Interviewer: What surface does the binder cover? The target is a YolD-like family protein from Paenibacillus, and the binder is a nanobody, numbered sequentially along its chain.

Target: MKSSANRENEKLAKVLSEALQDQKFIILKIYDENGDRQITGLITQIDQEFRRLKVSHEDGIDWIPLDDLLSAEIAINYTESFN

Starting nanobody: QVQLQESGGGLVQAGGSLRLSCAASGGTGLIFAMAWFRQAPGKAREFAAGIRWAGGTTDYEDSVKGRFTISRDNAKNTMYLQMNSLKPEDTAVYYCAALNILRRVASLRGPEYDYWGKGTQVTVSS

This is the structural model for those sequences.
Amino acid sequence: MKSSANRENEKLAKVLSEALQDQKFIILKIYDENGDRQITGLITQIDQEFRRLKVSHEDGIDWIPLDDLLSAEIAINYTESFN
Amino acid sequence: QVQLQESGGGLVQAGGSLRLSCAASGGTGLIFAMAWFRQAPGKAREFAAGIRWAGGTTDYEDSVKGRFTISRDNAKNTMYLQMNSLKPEDTAVYYCAALNILRRVASLRGPEYDYWGKGTQVTVSS
Repeated sequence: MKSSANRENEKLAKVLSEALQDQKFIILKIYDENGDRQITGLITQIDQEFRRLKVSHEDGIDWIPLDDLLSAEIAINYTESFN
Repeated sequence: QVQLQESGGGLVQAGGSLRLSCAASGGTGLIFAMAWFRQAPGKAREFAAGIRWAGGTTDYEDSVKGRFTISRDNAKNTMYLQMNSLKPEDTAVYYCAALNILRRVASLRGPEYDYWGKGTQVTVSS
């Protein structure tokens, strides 16, 4: 029987895989000591060695450590807005 | 999801060699590590060898050290197990397994792996 943490990681992995393969906009919630951040953008690369996501968004490009990633979901409304 | 397909199993005489392959597809950018497990008749499935996908760091069960070599080809999304100096004790079903990149693990042999192949039979005759 898989643990609750493993189940949550599997769900997150599926969302990230879909966003990367299909080039869909994604909403990421990211841990920060001064308050959680939210970024909407496109995942352009996953760095497996350093376990980071390269995300292109309206303010530029950021590398997001996977250890800081709190949640991810496909941005259906933003897909339509960004044409 | 990540899908794993083993090949290369078969019948070989003691002292011989085999090379197993495991092809990964579907979301392979999310693989942190891959490993070979084996299950001999009447025994529990056990870790044989593992490899971190990006950095290539390996780990081996003591009984296969020096005889088995795990490797990967990132361009083909394929892991290999070169098995030399095979013994009848190596007879088992060999399974390919993978860990997703979201797992935080201290070692390659301790965790419960996320994705599994169907296995390939290796039989070593005396």

Designer: The site spans the target's N-terminal helix and a neighbouring patch of strand, loop and helix. All structures and outcomes here are computed predictions, not laboratory measurements.

Interviewer: Take W53F in the binder's CDR2. The starting design has no reliable pose, so W53 has no assignable contacts. Is binding better or worse?

Designer: Predicted binding is about the same. The smaller ring leaves the pose uncertain, and we keep the starting sequence as the working design.

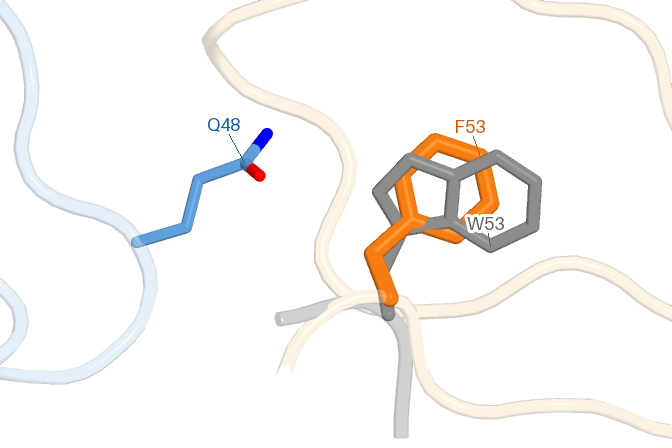
W53F beside target Q48, with the old side chain gray, the new one orange and the target blue. Here and below, any dashes link polar atoms that lie close in one sampled model; the text goes by what most predictions agree on, which may be fewer bonds.

Interviewer: I101, in CDR3, also has no assignable partners. Does the I101V variant bind more or less avidly?

Designer: About equally avidly, in the model. Trimming a methyl group still yields no dependable pose, so I101 stays.

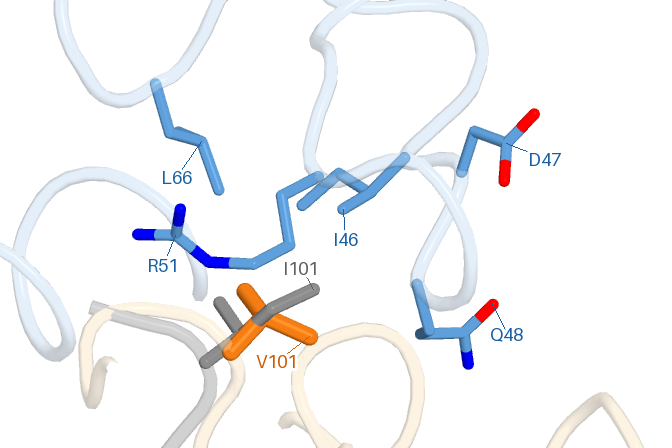
I101V with target I46, D47, Q48, R51 and L66.

Interviewer: G29, in CDR1, is likewise unplaced. Is binding preserved, improved or reduced by G29K?

Designer: It is predicted to improve, and a pose emerges. K29 lies against target L20, and its backbone hydrogen-bonds to target Q48. Lysine's long hydrocarbon stem suits a leucine neighbour, and replacing glycine may steady the loop. This becomes the working design.

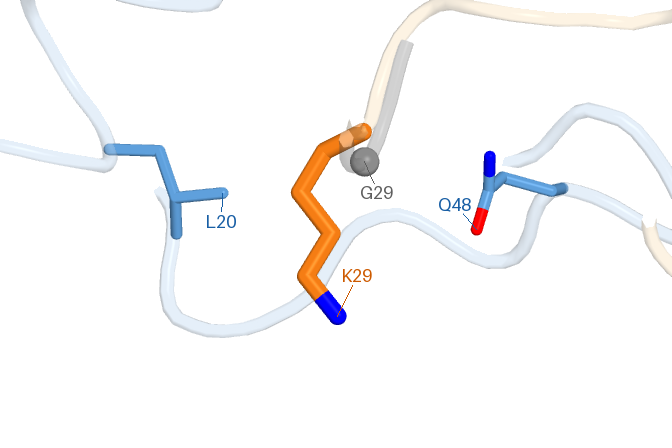
G29K with target L20 and Q48.

Interviewer: R104, in CDR3, rests against target D67, forming a salt bridge and a hydrogen bond to its backbone. Does R104W tighten or loosen the complex?

Designer: Neither; the modelled strength is about unchanged. Tryptophan gives up D67 and leans on target R51. A ring against arginine may compensate for the lost bonds. We keep R104.

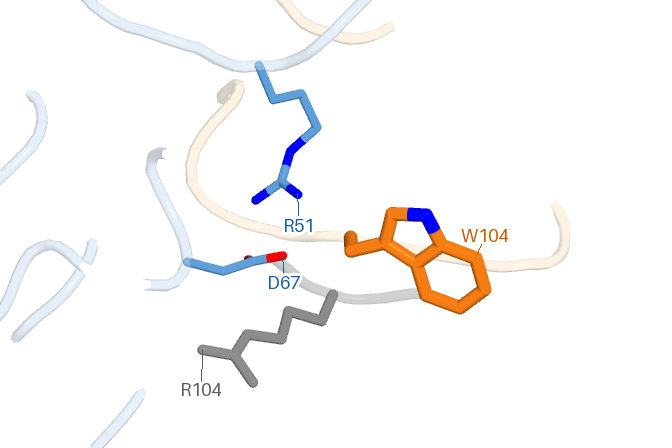
R104W with target R51 and D67.

Interviewer: I101 now touches target Q48, R51 and L66, with a backbone hydrogen bond to R51. Is I101L harmful or helpful?

Designer: Very helpful, the prediction says. Leucine keeps the same partners, while binder E112 gains contact with target M1 and a hydrogen bond to the backbone of K2. Moving the side chain's branch outward may let CDR3 settle better, though the local contacts don't explain so large a gain. I101L joins the working design.

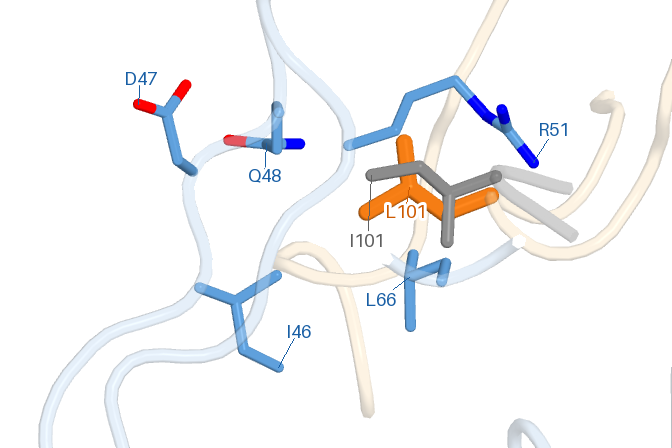
I101L with target I46, D47, Q48, R51 and L66.

Interviewer: L30, in CDR1, nestles among target A13, L16, S17 and I46. Would the L30Y variant bind better or worse?

Designer: Far worse, by prediction, and the pose becomes unreliable. That mostly nonpolar pocket probably fits leucine but cannot accommodate a larger ring with a hydroxyl. L30 stays.

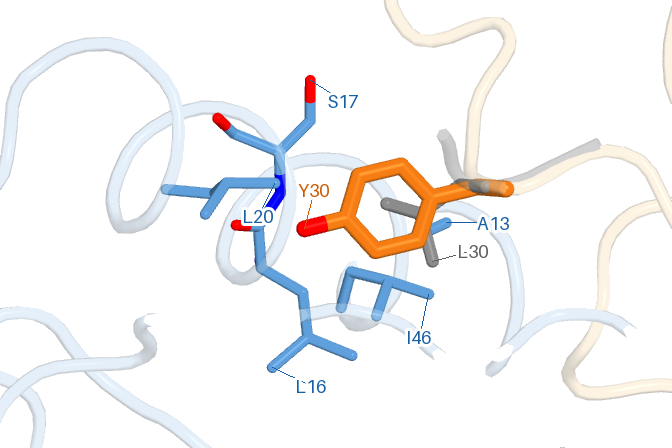
L30Y with target A13, L16, S17, L20 and I46.

Interviewer: In the current working design, W53 just grazes target Q48. Does W53F now bind more or less avidly?

Designer: Less avidly, in the model. Phenylalanine also grazes Q48, but binder A54 loses its contact with that residue. Tryptophan may help position its neighbour, an effect the unsettled starting design could have masked. We keep W53.

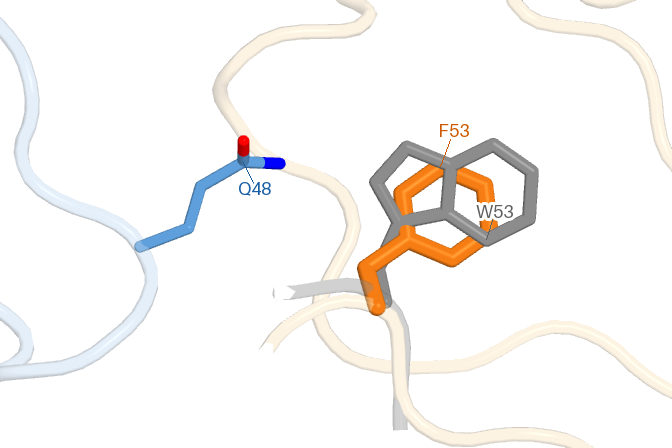
W53F with target Q48.

Interviewer: L102, in CDR3, sits against target N9, L12, A13 and L66. Is binding preserved, improved or reduced with L102Q?

Designer: Sharply reduced, by prediction, with no trustworthy pose. Glutamine's amide would probably shed water without finding enough hydrogen-bond partners in this largely greasy pocket. L102 remains.

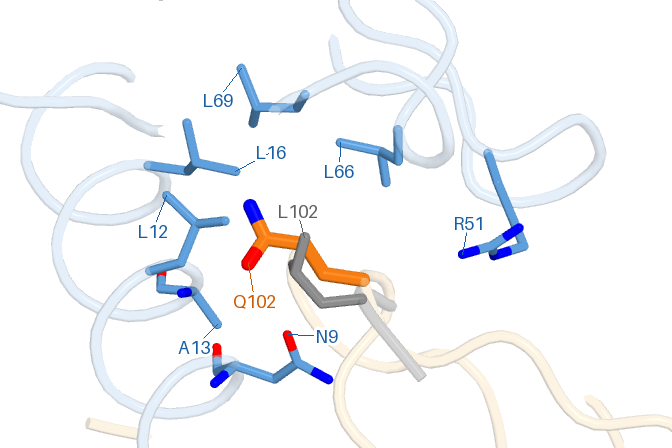
L102Q laid onto the earlier design's pose, with target N9, L12, A13, L16 and L66.

Interviewer: G27, in CDR1, only brushes target S17. Does G27A tighten or loosen the complex?

Designer: It loosens the modelled complex. Alanine makes fuller contact with S17, but binder K29 loses target L20 and I46, and binder N100 loses A13. The methyl seems to shift the binder off more useful contacts, so glycine stays.

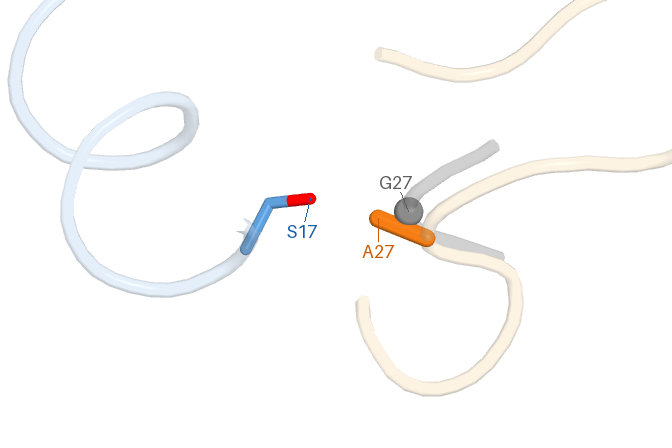
G27A with target S17.

Interviewer: G56, in CDR2, has no lasting contact with the target. Is G56S harmful or helpful?

Designer: Helpful, the model suggests. Serine has no lasting contact either, but binder R52 gains a hydrogen bond to the backbone of target E49, while binder E112 loses its contact with M1. Serine may favor a loop shape that aims R52 better. G56S enters the working design.

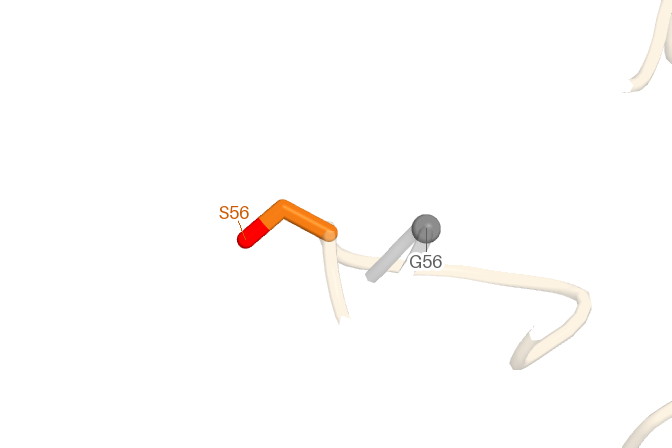
G56S, with no target residue close enough to be drawn.

Interviewer: R52, in CDR2, hydrogen-bonds to the backbone of target Q48 and E49. Is binding better or worse with R52S?

Designer: Predicted binding is far worse. Serine makes no persistent target contact, presumably because it is too short to reach the backbone carbonyls that arginine can donate to. We keep R52.

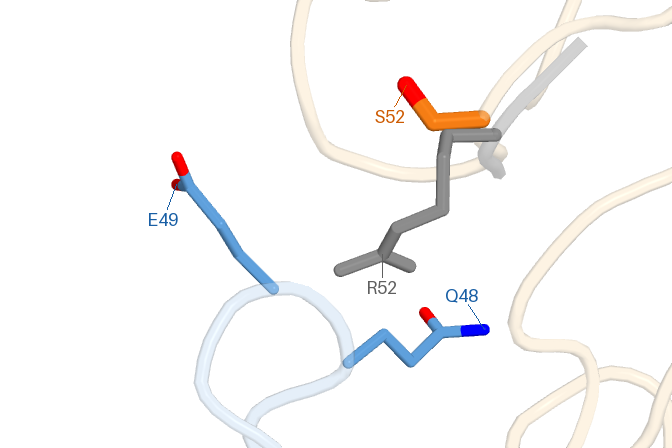
R52S with target Q48 and E49.

Interviewer: Back to L102, between target N9, L12, A13 and L66. Does L102R bind more or less avidly?

Designer: Far less avidly, in the model, and its placement becomes uncertain. Burying a charge among these nonpolar side chains is probably costly, echoing the glutamine result. Leucine stays.

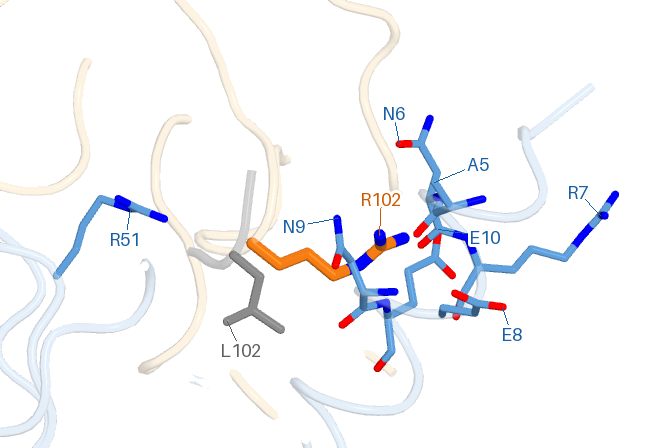
L102R laid onto the earlier design's pose, with target N6, E8, N9, E10 and R51.

Interviewer: L101 contacts target Q48, R51 and L66, its backbone bonded to R51. Is binding preserved, improved or reduced by L101N?

Designer: Greatly reduced, by prediction, with no reliable pose. Asparagine resembles leucine in outline but is polar. Given leucine's advantage over isoleucine, I infer that both shape and hydrophobicity matter here. L101 stays.

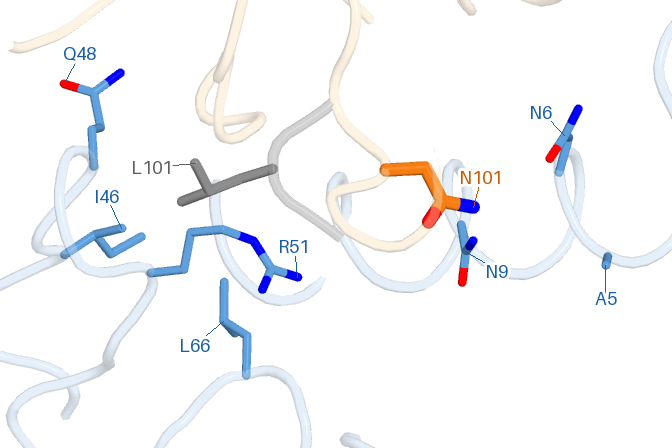
L101N laid onto the earlier design's pose, with target N9, I46, Q48, R51 and L66.

Interviewer: Does L102F, replacing the leucine against target N9, L12, A13 and L66, tighten or loosen the complex?

Designer: It loosens the predicted complex, though less than glutamine or arginine does. Phenylalanine keeps those partners, adds target L16 and L69, and makes a backbone hydrogen bond to R51. The added contacts don't explain the decline; perhaps the ring has suitable chemistry but crowds the pocket. We keep leucine.

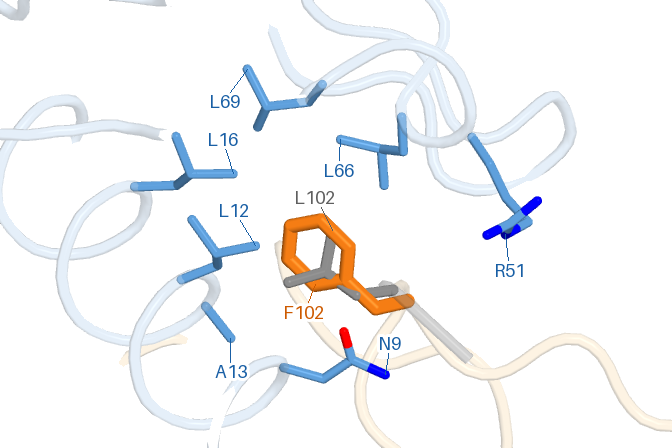
L102F with target N9, L12, A13, L16, R51, L66 and L69.

Interviewer: A54, in CDR2, lies against target Q48 and E49. Is A54Q harmful or helpful?

Designer: Very harmful, according to the model. Glutamine touches the same residues, so the contacts offer no explanation. There may be little room where these loops meet. A54 stays.

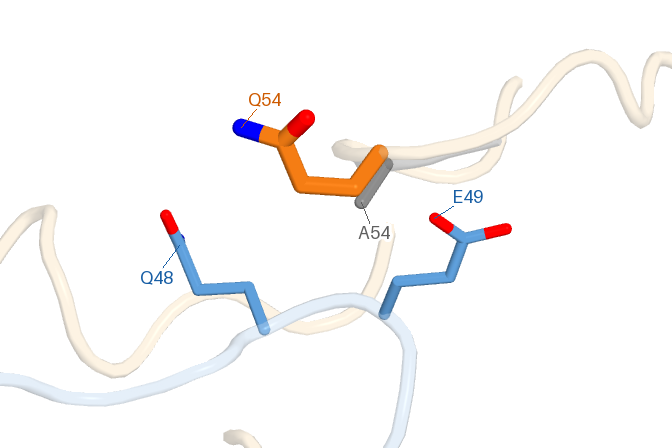
A54Q with target Q48 and E49.

Interviewer: N100, in CDR3, touches target A13. Would N100I bind better or worse?

Designer: Far worse, by prediction, and the pose is no longer dependable. Contact with alanine doesn't account for that. Isoleucine's branching near the backbone, or the loss of the amide, may disturb the loop carrying L101 and L102. N100 remains.

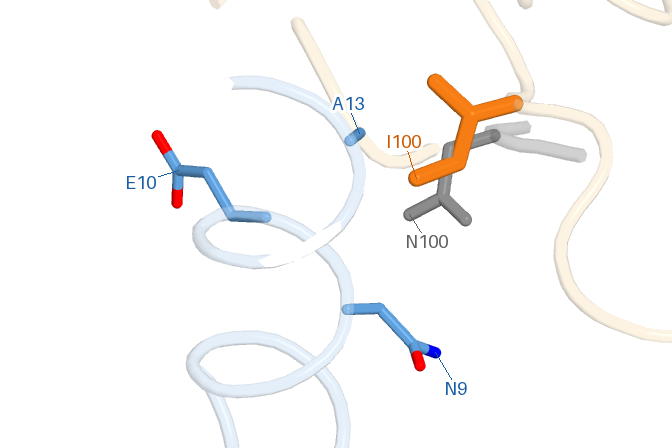
N100I with target N9, E10 and A13.

Interviewer: D114, in CDR3, has a backbone hydrogen bond to target K2 and touches E10, another negative charge. Does D114H bind more or less avidly?

Designer: About equally avidly, in the model. Histidine keeps K2 and E10, removes the like-charge pairing and adds target N6 and N9. Binder N100 gains a hydrogen bond to the backbone of N9, and binder E112's backbone gains one to N6. However, L101 loses its side-chain contact with R51, and L102 loses L66. Gains and losses plausibly cancel, so D114 stays.

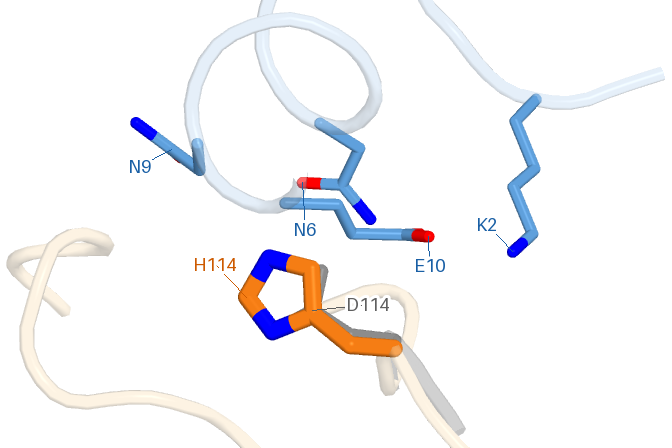
D114H with target K2, N6, N9 and E10.

Interviewer: Which design comes out best overall?

Designer: G29K+G56S+I101L, which has a confidently modelled interface and is predicted to bind far better than the start.

Its sequence: QVQLQESGGGLVQAGGSLRLSCAASGGTKLIFAMAWFRQAPGKAREFAAGIRWAGSTTDYEDSVKGRFTISRDNAKNTMYLQMNSLKPEDTAVYYCAALNLLRRVASLRGPEYDYWGKGTQVTVSS

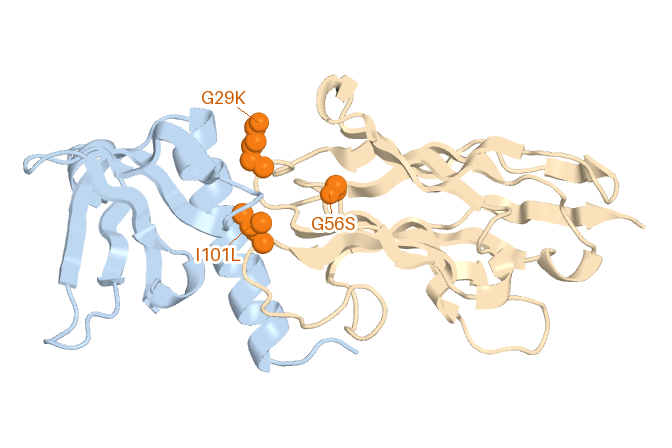
The whole final complex, with the target pale blue, the binder pale orange and the side chains that differ from the start as orange spheres.

Interviewer: So what does this target want from a binder?

Designer: The predictions favor leucines at binder positions 30, 101 and 102, covering the nonpolar surface around target L12, A13, L16, I46 and L66. Around them, they favor lysine at 29 beside target L20, arginine at 52 reaching the backbone of Q48 and E49, and backbone hydrogen bonds from CDR1 to Q48 and from L101 to R51. G27, W53, A54, S56 and N100 are preferred too, probably for fit or loop shape, while 104 and 114 tolerate the replacements tried.

They argue against polar side chains at 101 or 102, a charge at 102, aromatic rings at 30 or 102, shortening R52, extra bulk at 27 or 54, and isoleucine at 100. Touching more of this target does not by itself improve predicted binding.